Designing a helical minibinder against ribosomal protein eS24

How do we grip a surface where greasy side chains sit right beside charged ones? Covering hydrocarbon is usually favorable, but stripping water from a charge is costly unless a partner replaces it. That is our problem on small ribosomal subunit protein eS24 from the TACK group of archaea, where the site mixes leucines and a phenylalanine with basic and acidic residues. Every structure and binding effect we discuss is predicted by computer, not measured.

Here is the target: MNILSMEKRENKLLNRVEVIARVGFPGGTPKRAEIREEISKRLGKPVDLVFIRKIITEYGKREALVTATVYNRKEDALKFEPAHIIKRNEKGKEESK

And here is our 89-residue starting binder: QSERERYKEAFKALLEKIANFLEENGEKGEEEALKSFTNYLEDMAENIKDEELRRKLLNDFLDLLEEFREKIPPRVFKKIIEIIKKNFQ

Here is the predicted structure of the unmutated complex.
Amino acid sequence: MNILSMEKRENKLLNRVEVIARVGFPGGTPKRAEIREEISKRLGKPVDLVFIRKIITEYGKREALVTATVYNRKEDALKFEPAHIIKRNEKGKEESK
Amino acid sequence: QSERERYKEAFKALLEKIANFLEENGEKGEEEALKSFTNYLEDMAENIKDEELRRKLLNDFLDLLEEFREKIPPRVFKKIIEIIKKNFQ
Repeated sequence: MNILSMEKRENKLLNRVEVIARVGFPGGTPKRAEIREEISKRLGKPVDLVFIRKIITEYGKREALVTATVYNRKEDALKFEPAHIIKRNEKGKEESK
Repeated sequence: QSERERYKEAFKALLEKIANFLEENGEKGEEEALKSFTNYLEDMAENIKDEELRRKLLNDFLDLLEEFREKIPPRVFKKIIEIIKKNFQ
């Protein structure tokens, strides 16, 4: 898969970047973890600081609209990112107990 | 810790960041602080589907904001009230 477009908005108060990306996938719908890795690569940020919020697939186009937040520090992520988003992104990363 | 208490803690931390940010940047920082606050609160409200929780948080946030009345410039304070009500009412 590849990123077709990316809009970024810096939030200096919360020390994070708010991302809206359109991604293309010629195969099946990509997993959250795959999108997370691709955004991490594009922004040059550790994957642990990237939080996928929404993945909205466009029927028939093999594209998705993805919203995400990317923090500069983990302490800010733990403080300001919603708990359900943190947990959702941990599940995509969870190896075992 | 309940979901409600986690949201309250995040909101209090946000107000602390606003107060500190404005202390450091003065009036020049007000537009950026309010833009960032608005974006954060809109995002939070969108992620809360439980209407009863949203109603409780509206009151919680206004109560927490009152604790910051002396630390936040009145113009910013008034706009924060408007933003809370717009998103949680």

The binder meets the target with its first two helices. A script chooses the mutations, always in the binder, and we compare each mutant with the parent sequence, meaning the best design up to that point.

Mutant 1. The pair p.Ile18Lys and p.Glu32Thr, when placed in the parent sequence, shifts predicted binding very unfavorably. Ile18, in helix 1, rests against the target's loop residue Leu13, while Glu32, in helix 2, only grazes target Lys12. The mutant has no reliable bound structure. A charge beside a leucine is a plausible culprit, but we cannot separate the mutations.

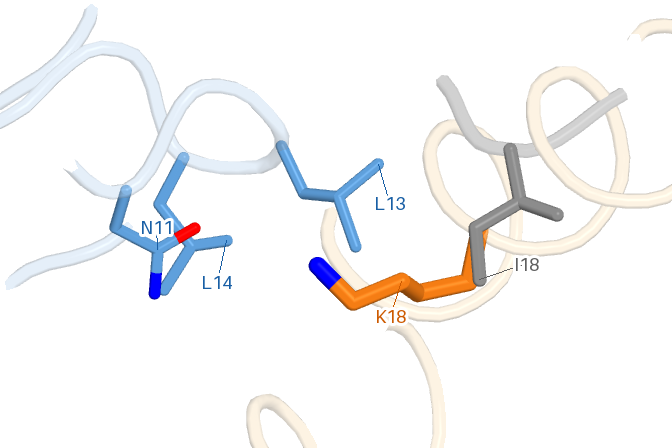
Here is p.Ile18Lys near target Asn11, Leu13 and Leu14, with the old side chain gray, the new one orange and target residues blue. Dashes in these pictures mark polar contacts in a single prediction; the discussion ignores those that don't recur across predictions.

Mutant 2. Should p.Arg6Leu and p.Leu14Trp be adopted, we expect the target to be held far more weakly. In helix 1, Arg6 hydrogen-bonds to the backbone of target Leu78 and Glu81 and leans on Ala83, while binder Leu14 touches target Leu13. No convincing complex emerges. Leucine cannot make arginine's hydrogen bonds, and tryptophan may be too bulky, so either could be responsible.

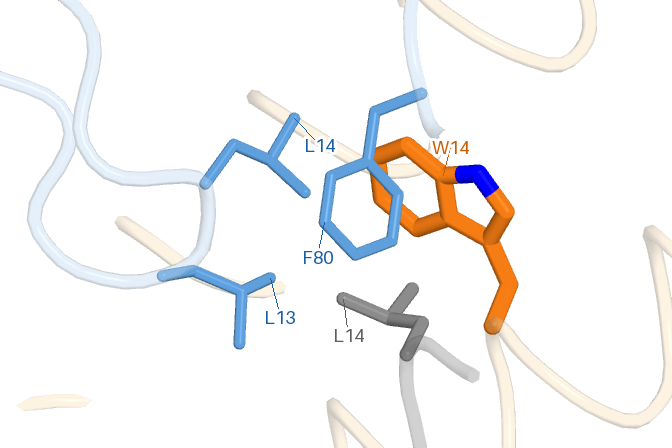
We see p.Leu14Trp with target Leu13, Leu14 and Phe80.

Mutant 3. As for p.Leu14Arg, the binder ends up with far worse predicted binding. This mutation alone replaces a nonpolar neighbor of target Leu13 with a long, charged one, and the model can no longer place the binder with confidence. With the tryptophan result, this suggests that the position suits a modest hydrophobic side chain.

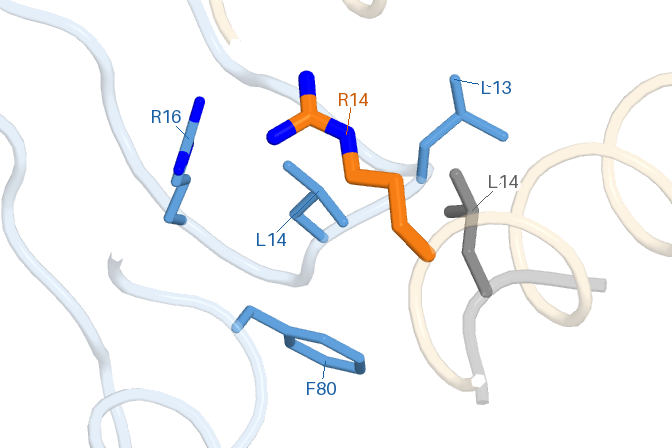
This is p.Leu14Arg among target Leu13, Leu14, Arg16 and Phe80.

Mutant 4. Placed in the parent sequence, p.Ala13Gly shifts predicted binding very favorably. Ala13, in helix 1, lies against the target's helical residues Lys79 and Phe80. Glycine merely brushes them, and binder Leu14 also loses its contact with target Leu13. These contacts do not explain the gain, especially as glycine usually destabilizes a helix. We carry p.Ala13Gly forward.

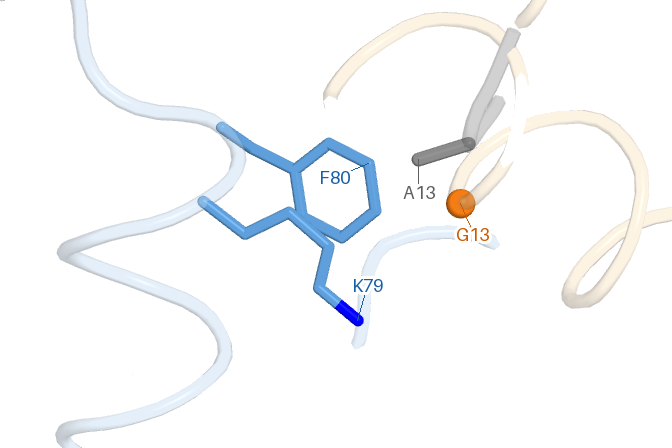
Target Lys79 and Phe80 appear with p.Ala13Gly.

Mutant 5. Should p.Glu32Asp be adopted, the target is predicted to be held more weakly. In the current parent sequence, Glu32 lies along target Lys12. Aspartate keeps the charge but is one methylene shorter and makes no lasting contact, so reach probably matters here. We keep glutamate.

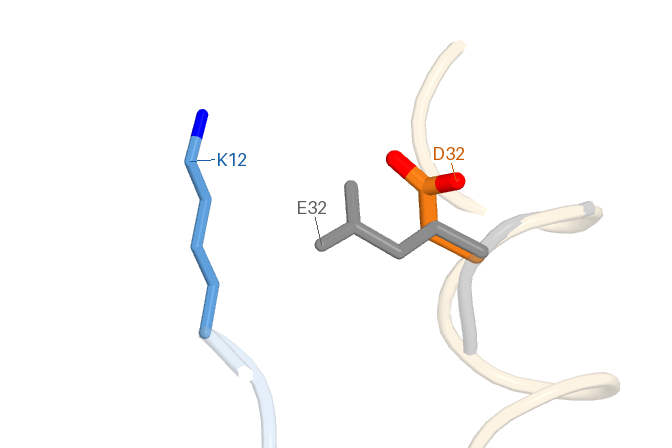
Here p.Glu32Asp is drawn with target Lys12.

Mutant 6. As for p.Ala10Ser, the binder is expected to bind about as well as before. Ala10, in helix 1, only skims target Lys79 and Phe80, whereas serine hydrogen-bonds to the Lys79 backbone. That bond may simply repay the cost of taking the hydroxyl out of water. Alanine stays.

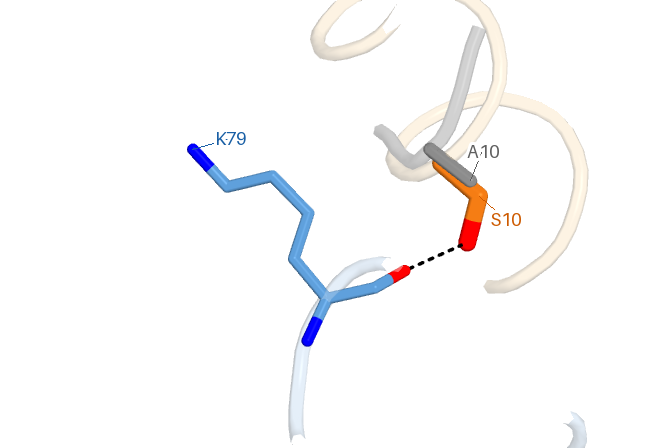
This view pairs p.Ala10Ser with target Lys79.

Mutant 7. Introducing p.Lys17Leu and p.Phe37Asp into the parent sequence shifts predicted binding sharply for the worse. Lys17, in helix 1, touches target Leu13 and Phe80 and forms a salt bridge with Asp76, though it also sits near positive Arg73. Phe37, in helix 2, hardly reaches target Leu13. The mutant yields no trustworthy complex. Since Phe37 does so little at the interface, aspartate might be disturbing the binder's own core, but neither mutation is isolated.

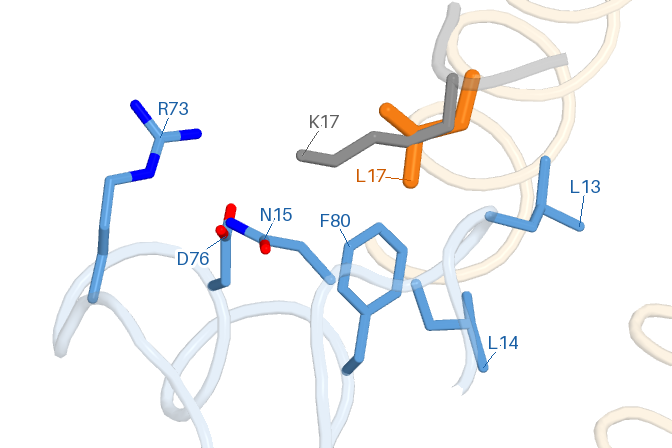
Around p.Lys17Leu are target Leu13, Arg73, Asp76 and Phe80.

Mutant 8. Should p.Lys17Asn be adopted, we expect the target to be held more tightly. Asparagine gives up lysine's contacts with target Asp76 and Phe80, but escapes Arg73, stays against Leu13 and hydrogen-bonds to that leucine's backbone. Elsewhere, binder Phe21 loses target Leu13 and binder Glu32 loses target Lys12. A short, neutral amide that pairs with the loop backbone apparently outweighs these losses. Asn17 joins the parent sequence.

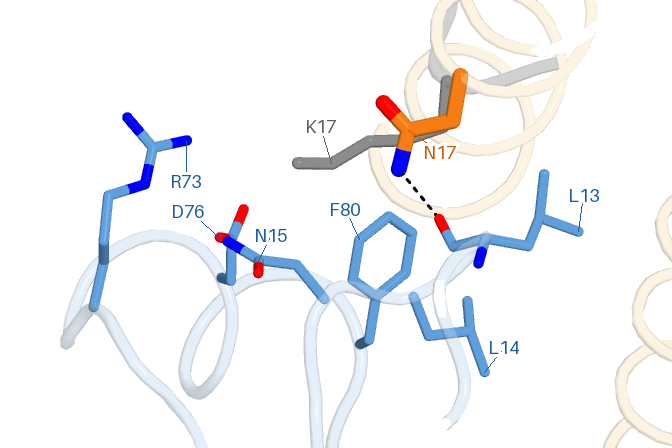
We see p.Lys17Asn with target Leu13, Arg73, Asp76 and Phe80.

Mutant 9. As for p.Glu9Arg, p.Asn17Met and p.Ser36Tyr together, predicted binding ends up worse. Binder position 9, in helix 1, goes from grazing target Lys79 to no regular contact. Met17 touches target Leu13, Leu14 and Phe80 but forfeits the backbone hydrogen bond. In helix 2, Ser36 touches target Leu13; tyrosine adds Asn11 and a hydrogen bond to the Glu10 backbone. Binder Phe21 also regains target Leu13. Extra contact is evidently not enough, perhaps because asparagine's bond is gone, and we keep none of these mutations.

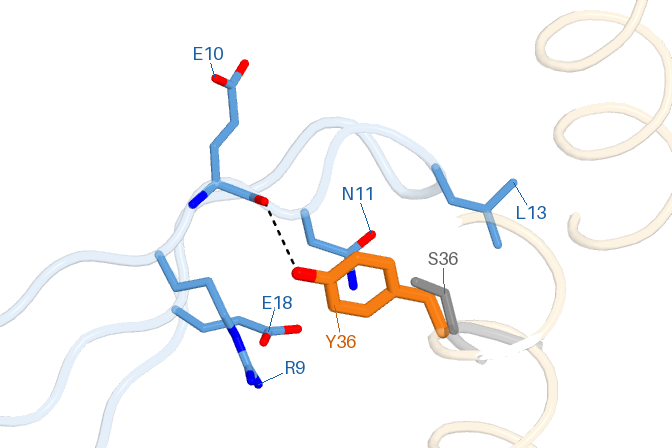
Here is p.Ser36Tyr with target Glu10, Asn11 and Leu13.

Mutant 10. The combination of p.Gly13Phe, p.Lys35Trp and p.Ser36Ile, when placed in the parent sequence, shifts predicted binding very unfavorably. Previously, Gly13 brushes target Lys79 and Phe80, Lys35 in helix 2 sits near like-charged target Arg9, and Ser36 meets target Leu13. Now no dependable binding mode appears. All three side chains grow bulkier, so crowding is possible, though we cannot say where.

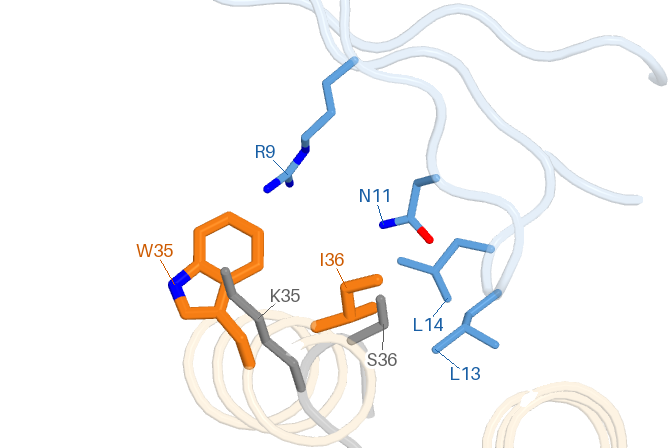
Target Arg9, Asn11 and Leu13 are shown with p.Ser36Ile and p.Lys35Trp.

Mutant 11. Should p.Ser36Leu and p.Asp43Glu be adopted, the modelled hold on the target becomes tighter. Leu36 keeps serine's contact with target Leu13 and extends to Asn11. Further along helix 2, Glu43 preserves aspartate's salt bridge to Arg53 on a target strand. Leucine may cover the loop better, and both new residues favor helices more than the old ones do. The credit is shared, and both go forward.

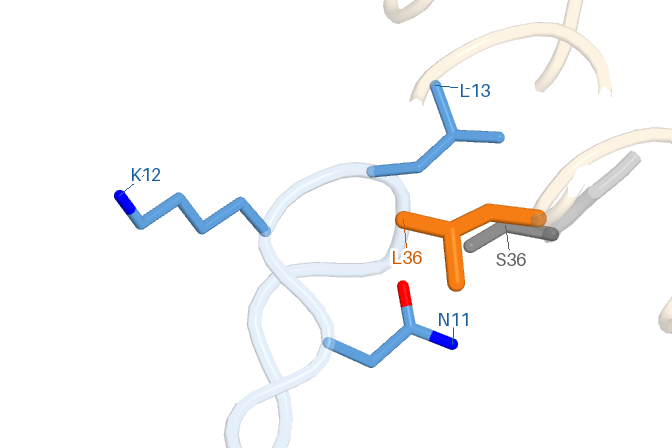
This is p.Ser36Leu beside target Asn11, Lys12 and Leu13.

Mutant 12. As for p.Ile18Val, p.Asn39Glu and p.Asn47Leu, the binder ends up with better predicted binding. Val18 stays against target Leu13, as isoleucine did. In helix 2, Asn39 has no consistent partner, whereas glutamate forms a salt bridge with target Arg9, despite lying near negative Glu18. Leu47 keeps asparagine's contact with target His84 and adds Pro82. The charge pair and the broader nonpolar contact could each help, and we take all three mutations forward.

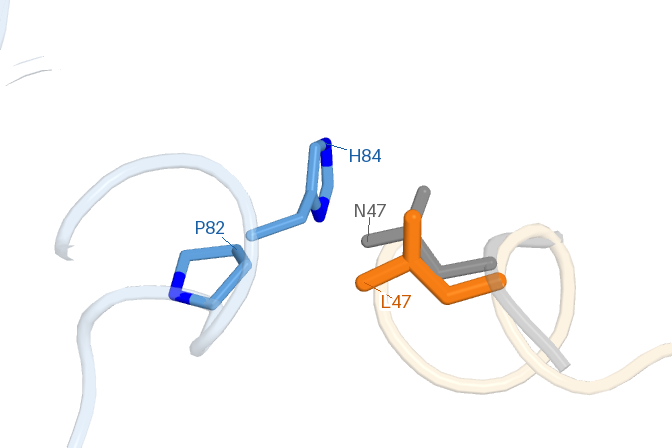
Here p.Asn47Leu appears with target Pro82 and His84.

Mutant 13. Putting p.Arg6Gly and p.Gly13Phe into the parent sequence shifts predicted binding unfavorably. Gly6 loses arginine's hydrogen bonds to the backbone of target Leu78 and Glu81, along with the Ala83 contact. Phe13 now presses on target Lys79 and Phe80, which glycine only skims. Losing the arginine is a likely cost, consistent with mutant 2, but phenylalanine may contribute too. We reject both.

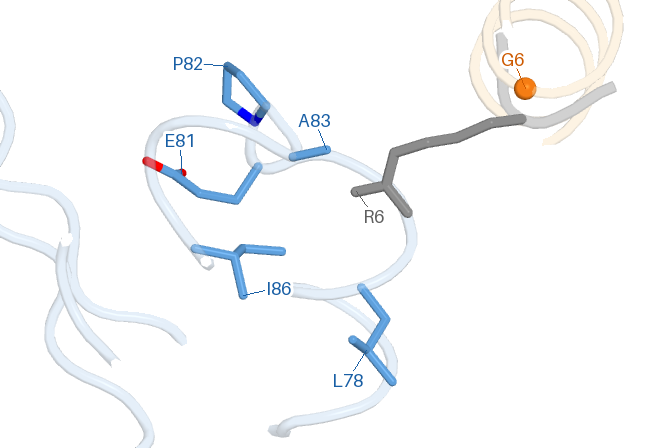
We see p.Arg6Gly with target Leu78, Glu81 and Ala83.

Mutant 14. Should p.Glu3Arg and p.Gly13Ala be adopted, the target is expected to be held about equally tightly. Position 3, early in helix 1, makes no persistent contact with either side chain, while Ala13 turns glycine's light touch into packing against target Phe80. So glycine's earlier large advantage does not reappear, whether because the surroundings have changed or because Arg3 compensates. The parent sequence stands.

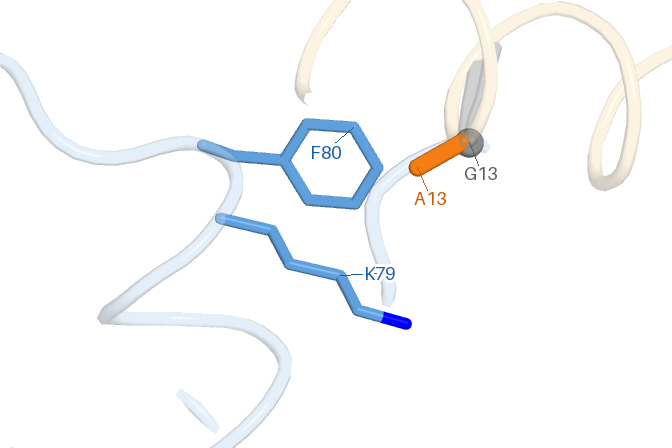
This view shows p.Gly13Ala with target Lys79 and Phe80.

Mutant 15. As for p.Asn17Met, p.Ala33Lys and p.Glu39Arg, predicted binding ends up far worse. The mutations remove the amide that bonds to the target Leu13 backbone, put a charge where Ala33 of helix 2 grazes that leucine, and turn target Arg9's acidic partner positive. The model finds no credible complex. Any of the three could do harm, and none is kept.

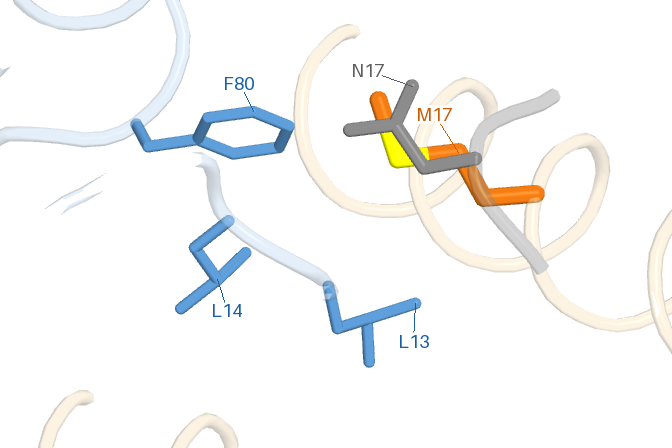
Target Leu13, Leu14 and Phe80 accompany p.Asn17Met.

Mutant 16. When placed in the parent sequence, p.Tyr40Arg shifts predicted binding very unfavorably. Tyr40, in helix 2, lies against target Leu14 and Phe80 and hydrogen-bonds to the Phe80 backbone. Arginine keeps those interactions but brings positive charge close to target Arg16 and Arg53, and binder Leu47 loses target His84. Repulsion, along with the missing aromatic ring, probably explains the drop. Tyrosine stays.

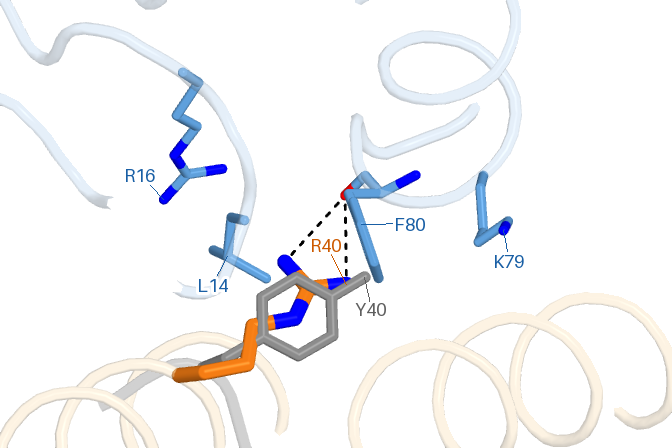
Here is p.Tyr40Arg among target Leu14, Arg16 and Phe80.

Mutant 17. Should p.Glu43Tyr be adopted, the predicted hold on the target is about the same. Glutamate's salt bridge to target Arg53 gives way to a ring lying against Arg53 and Pro82. Aromatic rings pair well with both arginine and proline, so this may be an even trade. We retain Glu43.

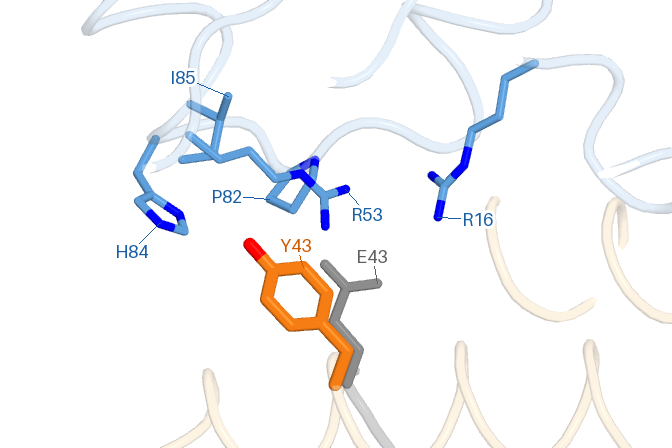
We see p.Glu43Tyr with target Arg53, Pro82 and His84.

Our best design is therefore mutant 12, carrying p.Ala13Gly, p.Lys17Asn, p.Ile18Val, p.Ser36Leu, p.Asn39Glu, p.Asp43Glu and p.Asn47Leu. It is predicted to bind far better than the starting binder, through a confidently modelled interface.

Its sequence is: QSERERYKEAFKGLLENVANFLEENGEKGEEEALKLFTEYLEEMAELIKDEELRRKLLNDFLDLLEEFREKIPPRVFKKIIEIIKKNFQ

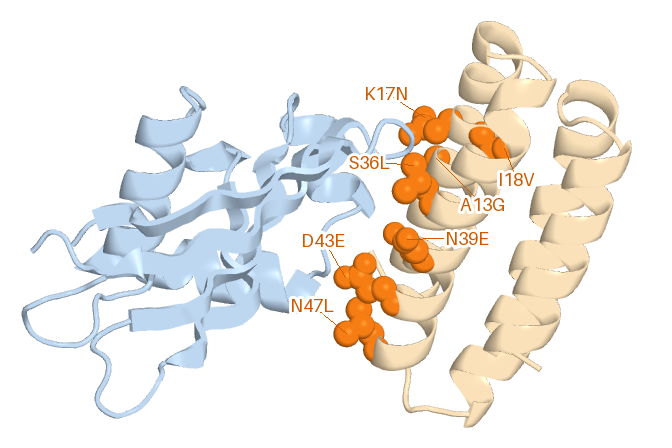
The whole final complex shows the target in pale blue, the binder in pale orange and side chains that differ from the start as orange spheres.

So what does this target want? Around its Leu13, the predictions favor moderate hydrophobic side chains, here binder Leu14, Val18 and Leu36, with Asn17 bonding to the loop backbone. They favor neutral, aromatic Tyr40 against target Leu14 and Phe80. They also support Arg6 reaching the backbone of target Leu78 and Glu81, and Leu47 on target Pro82 and His84, although those positions, like 18, 36 and 39, change only alongside others.

Facing the target's arginines, the predictions favor glutamate at binder position 39 and either glutamate or tyrosine at 43. Position 13 fares best small, with glycine's edge over alanine uncertain in the later design. The predictions argue most clearly against arginine at binder positions 14 and 40 and, more mildly, against shortening Glu32 while it reaches target Lys12. Above all, they favor covering the greasy patch while keeping added positive charge away from it and from the arginines around it.